User: An arginine sits on a helix of this bacterial alpha/beta fold hydrolase, beside a stretch of aromatic and aliphatic side chains. What does an antibody Fv need to bind there?

Target: MADPVPAGPWKSAFADVNGLRMHYVEQGVGPLVLLLHGFPELWYSWRHQLPALAQAGYRAVAPDLRGYGRTGGSGSLADYSIRNLVADIQGLLDALGEKQSVLVGHDFGAVLAWNAALLAPERVRAVAALSNRLPSQAP

Starting Fv: VH: QVQLVQSGAEVKKPGASVKVSCKASGYIFEVFYMHWVRQAPGQGLEWMGWIDPELGMTNFAQIFQGRVTLTRDTSISTAYMDLNRLKSDDTAVYYCARFLLYNPPIIKDNKFVWGAGTTVTVSS VL: DIQMTQSPSSLSASVGDRVTITCQASQDISILLNWYQQQPGKAPKLLIYDATNLNTGVPSRFSGSGSGTDFTFTISSLQPEDIGTYYCQQTGLTSTFGGGTKLEIK

Predicted starting complex, target first:
């Protein structure tokens, strides 16, 4: 049984994405910003950015990536290629009704954002890559 | 079980080229990057680059730009490393390796697999 | 390219000693750092991945810590089979190894 989503100003949802039932947390309205976590993180790493982006007039979305959190995934190694993870991002955009997004990534999330911009440039408005440790990763 | 089987030892003269092969088994070859790392006698490990076997995209350490070519043949699950204009300080053991960067907790596979290495000796 | 500075370059210790090796990255690499042991004539063996995670089958006397730019690898009680050269490795879009630490039993 997955842990419940902590109370906050955000909404928790699921979408059927690239053969996966993807969990994400959403806050705000406006141009889409996807917040892509790293290892061993979850959407929760973005808990301070979600309200800040919403306040600034963005639709902020933080998914649990394939194999993490409430999204889960298969035990099949082939499902975890960078190409398949980019397909997950594209499927999430489709499920959210968005043609494009700004992608913000930390750690592996930055690697994923760069590869999404390379493999699906028409879906990526801009990339912000955070190589620094997120100070708020403490439980 | 994942295995990386490399071609045999090579002896080359300065100015020549060498091509080392790395045949993968136990996983879907196209899905994951193949890395190349070398180690000169008595020296440390030196990362050379990677290839994406599906797309043929490559990335190299700066010191190897222009001298190394990485290729693959997906029909036989084999990656290749070509090093040209060999010098005596290219004498080394050359390894292929599969490094899995994305490693969610649900995956229990061996994340880091190395070939046994291919000795390349460059001498006049 | 990212530079990895590993210290010390060599180390001599007795069985039972606590051994500490450090790596410093030229820029923040988050937790994307691995530790390997290499015995003479063999390919490197992964001990620790992503700074702190013990690889399957690796004894619990091995541990890693750190994030950002400063990383530490520890053997809590040195054993005779721990002889060899230890390397840190930065991972990501590129990869860089530290210069290595040769560990000898006194």
């Amino acid at each position: 049984m997955a842990d419940p989503v902590p109370a906050g100003p955000w909404k928790s949802a699921f979408a059927d994405v690239n053969g996966l039932r993807m969990h994400y947390v959403e806050q705000g309205v406006g141009p889409l910003v996807l917040l892509l976590h790293g290892f061993p993180e979850l959407w929760y790493s973005w808990r301070h950015q979600l309200p800040a982006l919403a306040q600034a007039g963005y639709r902020a979305v933080a998914p649990d990536l394939r194999g993490y959190g409430r999204t889960g995934g298969s035990g099949s190694l082939a499902d975890y290629s960078i190409r398949n993870l980019v397909a997950d991002i594209q499927g999430l955009l489709d499920a959210l009704g968005e043609k494009q997004s700004v992608l913000v990534g930390h750690d592996f999330g930055a690697v994923l954002a760069w590869n999404a911009a390379l493999l699906a440039p028409e879906r990526v408005r801009a990339v912000a890559a955070l190589s620094n440790r997120l100070p708020s990763q403490a439980p | 079980q994942v295995q990386l089987v490399q071609s045999g030892a090579e002896v080359k003269k300065p100015g020549a080229s060498v091509k080392v092969s790395c045949k993968a088994s136990g996983y879907i070859f196209e899905v994951f990057y193949m890395h190349w790392v070398r180690q000169a006698p008595g020296q440390g490990l030196e990362w050379m680059g990677w290839i994406d076997p599906e797309l043929g995209m490559t990335n190299f350490a700066q010191i190897f730009q222009g001298r190394v070519t990485l290729t693959r043949d997906t029909s036989i699950s084999t990656a290749y490393m070509d090093l040209n204009r060999l010098k005596s300080d290219d004498t080394a053991v050359y390894y292929c390796a599969r490094f899995l960067l994305y490693n969610p907790p649900i995956i229990k596979d061996n994340k880091f697999v190395w070939g046994a290495g291919t000795t390349v000796t460059v001498s006049s | 390219d990212i530079q990895m500075t590993q210290s010390p370059s060599s180390l001599s210790a007795s069985v039972g000693d606590r051994v500490t090796i450090t790596c410093q990255a030229s820029q923040d690499i988050s937790i994307l750092l691995n530790w390997y042991q290499q015995q003479p004539g063999k390919a490197p063996k992964l001990l620790i991945y992503d700074a702190t995670n013990l690889n399957t089958g690796v004894p619990s006397r091995f541990s890693g810590s750190g994030s950002g730019t400063d990383f530490t690898f520890t053997i809590s009680s040195l054993q005779p089979e721990d002889i060899g050269t230890y390397y840190c490795q930065q991972t990501g879009l590129t990869s860089t190894f530290g210069g290595g630490t040769k560990l000898e039993i006194k």

Model: Comparing each mutant with the best design so far gives some clues. All structures and binding effects here come from computation, not measurement. Binder residues are marked heavy or light, and numbering runs sequentially along each chain.

User: What happens with heavy Y102D and light L32Y?

Model: This mutant is predicted to bind more weakly, so the starting design stays. Heavy Tyr102, in CDR-H3, nestles among target Leu65, Tyr68, Tyr80, Leu85 and Phe108 and hydrogen-bonds to the Arg66 backbone, while light Leu32 touches target Asp107. The mutant cannot be placed reliably. Burying aspartate in that hydrophobic pocket is probably costly, though either mutation could contribute.

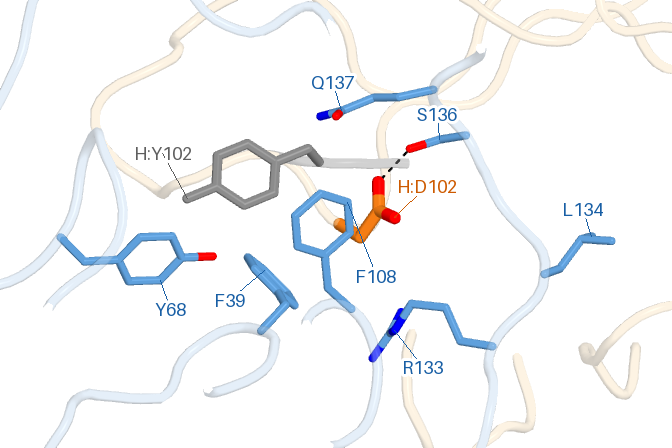
Heavy Y102D, with the old side chain gray, the new one orange, and target residues including Tyr68 and Phe108 blue. Here and below, any dashes link polar atoms that lie close in one sampled model; the text follows the consensus of the predictions, so the two can differ.

User: How about heavy Y33F with light S30N?

Model: The pair is predicted to bind more tightly and is carried forward. Heavy Tyr33 only grazes target Ile82 and Asn115, whereas phenylalanine settles against Ile82, perhaps because losing the hydroxyl suits that nonpolar neighbour. In CDR-L1, light Ser30 meets target Asp107, while its replacement meets Pro40. Neither mutation can be credited alone.

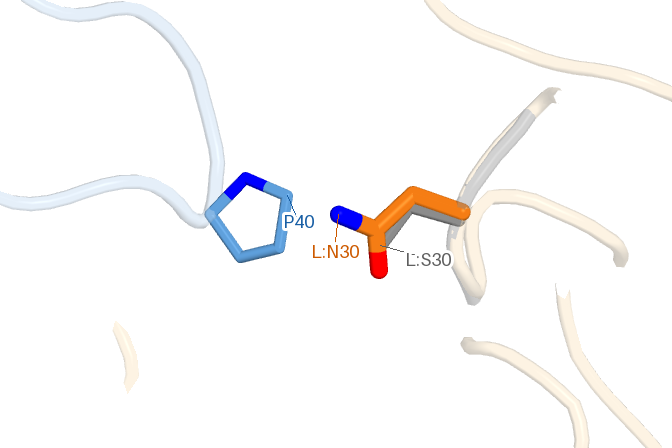
Light S30N beside target Pro40, with the old binder laid onto the new pose.

User: What do heavy E54R and heavy I107T do?

Model: They are expected to make a far weaker binder and are dropped. Heavy Glu54 forms a salt bridge with the helix arginine, target Arg83, and hydrogen-bonds to its backbone. Heavy Ile107 lies against target Gly75, Leu77 and Tyr80. No dependable pose emerges, but charge repulsion and lost hydrophobic surface are both plausible costs.

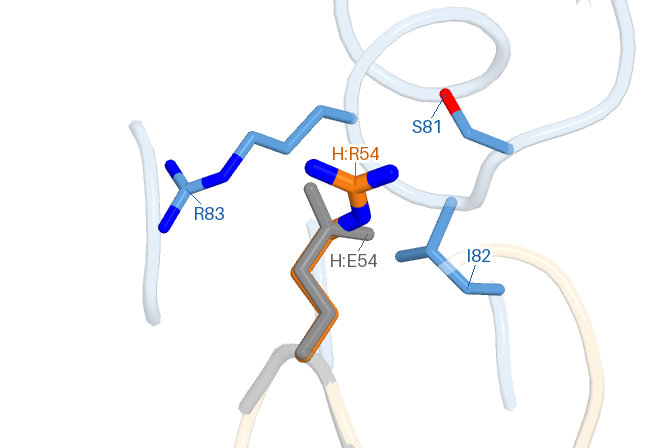
Heavy E54R near target Ser81, Ile82 and Arg83, with the mutant laid onto the earlier pose.

User: And light D50W alone?

Model: Predicted binding is about the same, so aspartate stays. Both side chains touch target Phe39 from CDR-L2. Elsewhere, heavy Phe33 gains target Val111, and heavy Pro104 and Pro105 rearrange their contacts. The large ring apparently brings no net benefit.

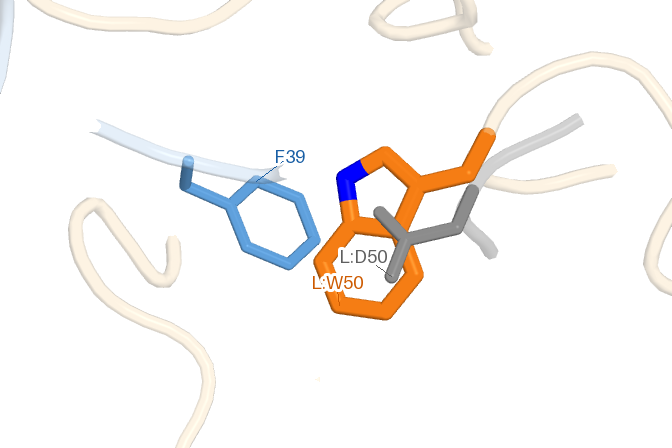
Light D50W beside target Phe39.

User: What about heavy I28P with heavy M57Y?

Model: This mutant is expected to be a weaker binder and is set aside. Heavy Pro28 sits closer to target Ala78 than isoleucine does, but heavy Tyr57 finds no stable partner where methionine brushes target Val111 and Asn115. Heavy Leu55 also loses target Leu119, and light Asn30 loses target Pro40. The rigid ring may fit less well than flexible methionine.

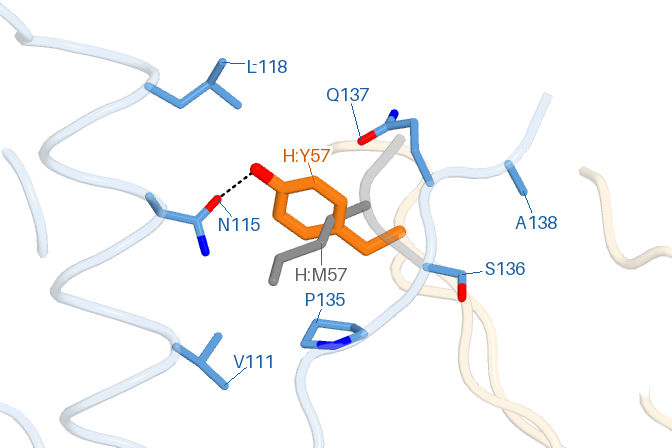
Heavy M57Y with target residues including Val111, Asn115 and Gln137.

User: Suppose the mutations are heavy F33G and heavy I106L.

Model: Weaker binding is predicted, and neither is kept. Glycine has no side chain to replace the ring of heavy Phe33 against target Ile82. Heavy residue 106 shifts along a target loop, from Gly73 and Ser74 to Gly67, Gly72 and Gly73. The missing ring is a plausible cause, but is not isolated.

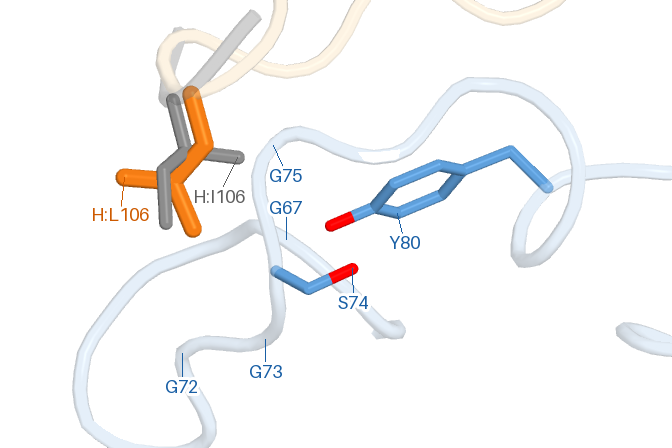
Heavy I106L with target residues including Gly67, Gly72, Gly73 and Ser74.

User: Does heavy L100I change anything?

Model: It is predicted to bind more weakly, so leucine remains. Either side chain at this CDR-H3 position only skims target Leu77, and the contacts do not explain the difference.

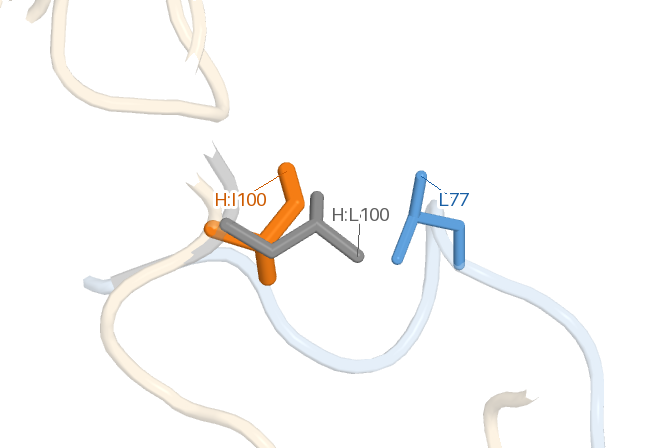
Heavy L100I beside target Leu77.

User: How do heavy E54Y and light L32F fare?

Model: The expected result is a far weaker binder, which is discarded. Tyrosine cannot reproduce the salt bridge from heavy Glu54 to target Arg83, and phenylalanine adds bulk where light Leu32 now meets target Phe39 and Pro40. The mutant's pose is uncertain. Together with the heavy E54R mutant, this suggests that the acid matters, although both carry another mutation.

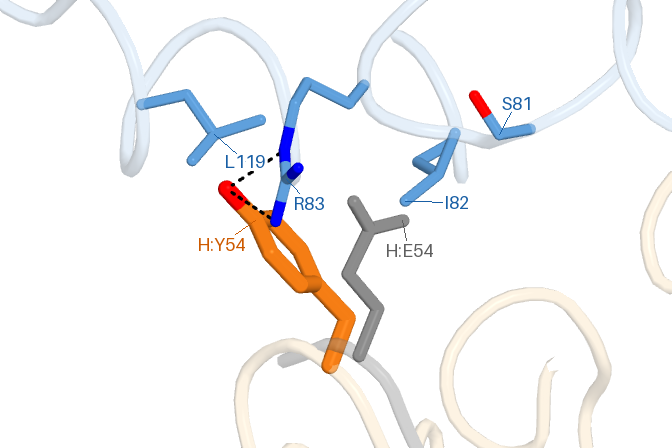
Heavy E54Y with target Ser81, Ile82, Arg83 and Leu119.

User: What comes of heavy N103L and heavy P105R?

Model: Together they are predicted to bind more weakly and are left behind. Heavy residue 103 moves from target Phe39 to Leu77 and Tyr80. Heavy Pro105 rests on target Tyr68, whereas arginine hardly reaches Pro40. Despite new contacts with target Val111 and Ile82, heavy Leu101 loses target Phe108, and heavy Tyr102 loses target Tyr80 and its Arg66 hydrogen bond. CDR-H3 may be changing shape.

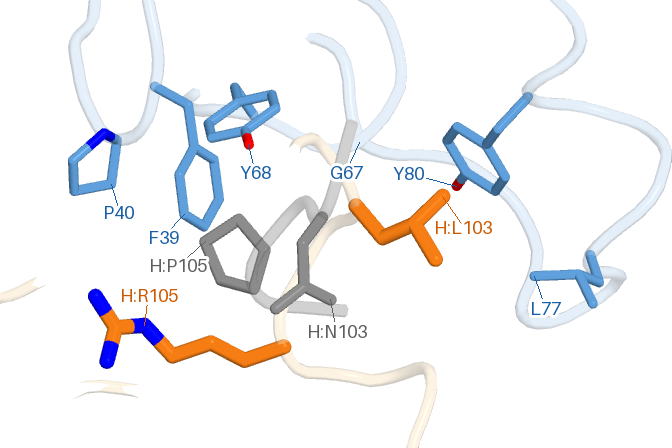
Heavy N103L and P105R with target residues including Phe39, Tyr68, Leu77 and Tyr80.

User: And heavy L55R with heavy Y102T?

Model: This mutant is predicted to bind far more weakly and is not kept. Heavy Leu55 lies against target Asn115 and Leu119, and heavy Tyr102 fills the aromatic pocket. With no trustworthy mutant pose, the reasons are inferred: threonine is probably too small for the pocket, and arginine brings charge to a partly nonpolar patch.

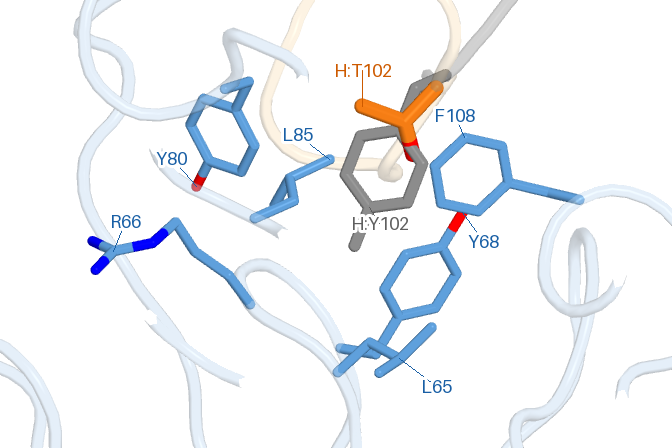
Heavy Y102T with target Leu65, Arg66, Tyr68, Tyr80, Leu85 and Phe108.

User: What does heavy D52E do?

Model: It is expected to be a stronger binder and becomes the best design so far. In CDR-H2, aspartate just brushes target Ile82 and Asn115, while glutamate rests against Ile82. The charge is unchanged, so the extra methylene probably helps by extending the side chain's reach.

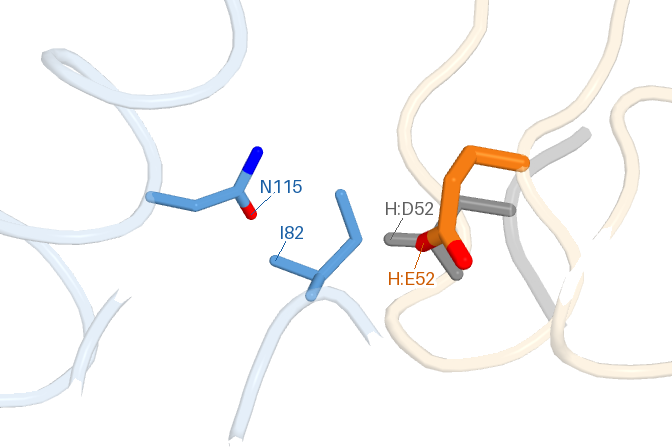
Heavy D52E beside target Ile82 and Asn115.

User: How about heavy Y102F with heavy P104T?

Model: Predicted binding is essentially unchanged, and the pair is not adopted. Phenylalanine occupies the same pocket and touches target Leu65, but lacks the hydrogen bond to Arg66. Threonine keeps proline's contacts with target Gly67, Tyr68 and Tyr80, while light Asp50 loses target Phe39. The ring of heavy Tyr102 seems to matter more than its hydroxyl.

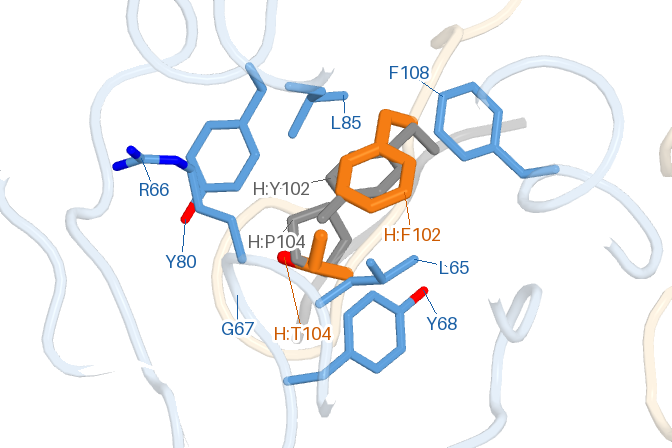
Heavy Y102F and P104T with target residues including Arg66, Tyr68, Tyr80 and Phe108.

User: What happens with heavy L101Q and light L32K?

Model: This mutant is predicted to bind far more tightly, and both mutations are carried forward. Light Lys32 keeps leucine's contact with target Phe39 and adds a salt bridge to Asp107. Heavy Gln101 still touches target Phe108, now joined by heavy Phe33. The backbones of heavy Phe60 and Tyr102 gain hydrogen bonds to target Arg133 and Tyr68, respectively. Lysine's hydrocarbon stem and charged tip seem suited to a ring beside an acid, but glutamine may share the credit.

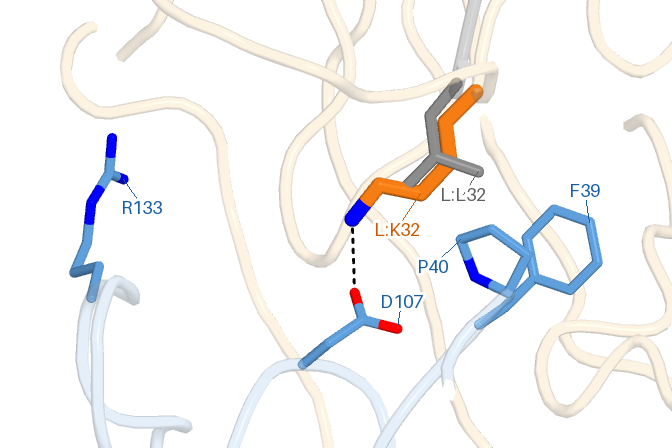
Light L32K with target Phe39, Pro40, Asp107 and Arg133.

User: And heavy P104D?

Model: A weaker binder is expected, so proline stays. Proline lies against target Gly67, Tyr68 and Tyr80, whereas aspartate touches Gly73 and hydrogen-bonds to Tyr80 and the Ser74 and Gly75 backbones. Its neighbours gain contacts, but heavy Tyr102 loses target Leu65 and the Arg66 bond, and heavy Thr58 loses its bond to target Ser136. The new bonds may not repay those losses and the cost of stripping water from a charge.

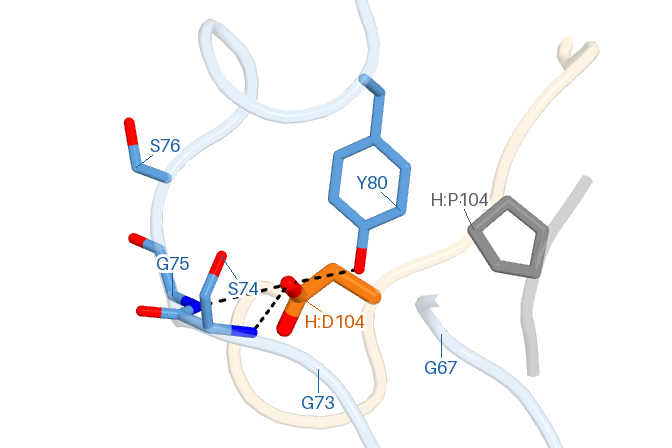
Heavy P104D near target Ser74, Gly75 and Tyr80, with the old binder laid onto the new pose.

User: What about heavy G56E with light I31V?

Model: The pair is predicted to bind far more weakly and is dropped. Heavy Gly56 grazes target Gln137, and light Ile31 covers target Phe39 and Pro40, but neither replacement holds a lasting contact. Light Lys32 gains a salt bridge to target Glu41, yet heavy Leu55 loses target Arg83, light Asn30 loses target Pro40, and heavy Tyr102 loses its backbone bond to target Tyr68. Valine may be too short, or CDR-H2 may need glycine's flexibility.

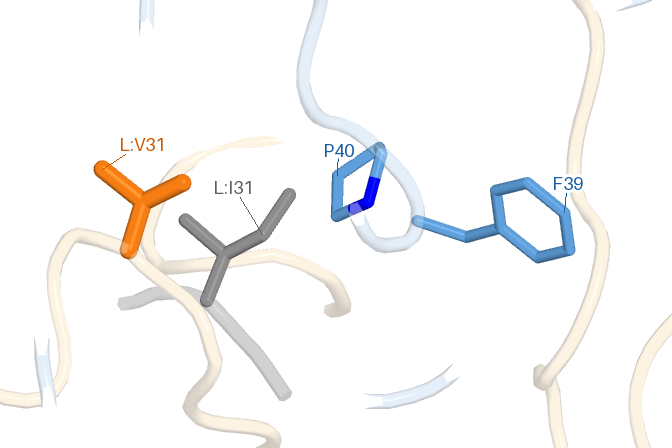
Light I31V beside target Phe39 and Pro40.

User: How does heavy M57L fare?

Model: It is expected to be a weaker binder, so methionine remains. Heavy Met57 now reaches target Trp114, Pro135 and Gln137, with a backbone hydrogen bond to Gln137. Leucine only skims target Val111, Trp114 and Asn115, and heavy Leu55 loses target Arg83. A long, unbranched side chain seems to fit here, consistent with the heavy M57Y mutant.

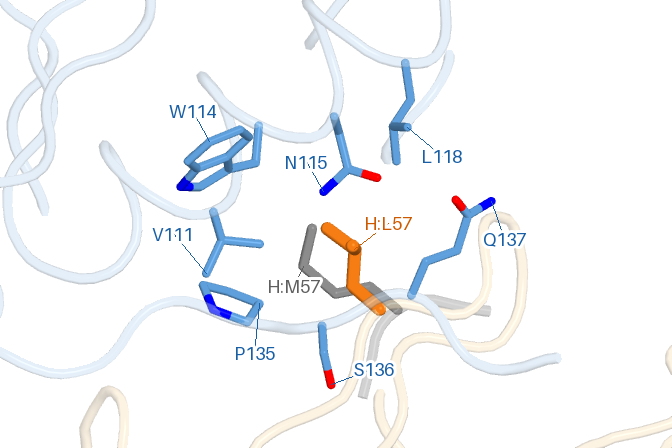
Heavy M57L with target residues including Trp114, Pro135 and Gln137.

User: Which design is best overall, and what does this target want?

Model: The best carries heavy Y33F, D52E and L101Q with light S30N and L32K. It is predicted to bind far more tightly than the start, with a confidently modelled interface.

Its sequence: VH: QVQLVQSGAEVKKPGASVKVSCKASGYIFEVFFMHWVRQAPGQGLEWMGWIEPELGMTNFAQIFQGRVTLTRDTSISTAYMDLNRLKSDDTAVYYCARFLQYNPPIIKDNKFVWGAGTTVTVSS VL: DIQMTQSPSSLSASVGDRVTITCQASQDINIKLNWYQQQPGKAPKLLIYDATNLNTGVPSRFSGSGSGTDFTFTISSLQPEDIGTYYCQQTGLTSTFGGGTKLEIK

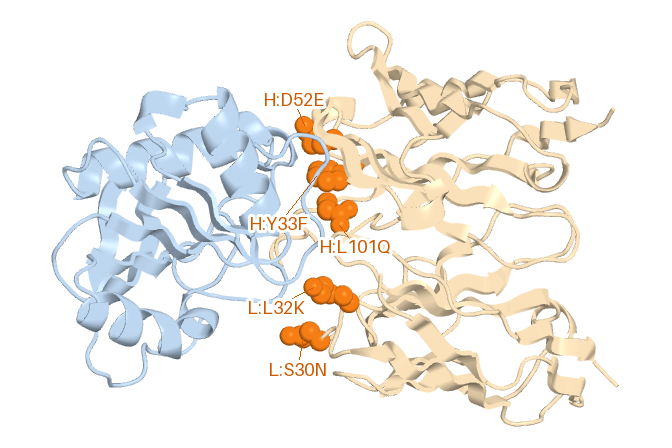
The whole final complex, with the target pale blue, the binder pale orange, and side chains that differ from the start as orange spheres.

The predictions favor an aromatic ring at heavy 102 in the pocket around target Tyr68, Tyr80 and Phe108. They also favor complementary charges: glutamate at heavy 54 for target Arg83, and lysine at light 32 for target Asp107, accompanied by heavy Gln101.

Around that core, they favor side chains with enough reach: heavy Glu52 to target Ile82, heavy Met57 to target Trp114 and Pro135, heavy Phe33 to target Phe108, and light Asn30 and Ile31 to the target's Phe39–Pro40 patch. Among these preferences, only those at heavy 52 and 57 rest on single mutations.

The predictions argue against small polar residues at heavy 102, removing the acid at heavy 54, shortening side chains that reach hydrophobic patches, and adding charge at heavy 104 or 105. Even conservative swaps such as heavy L100I and M57L can weaken predicted binding.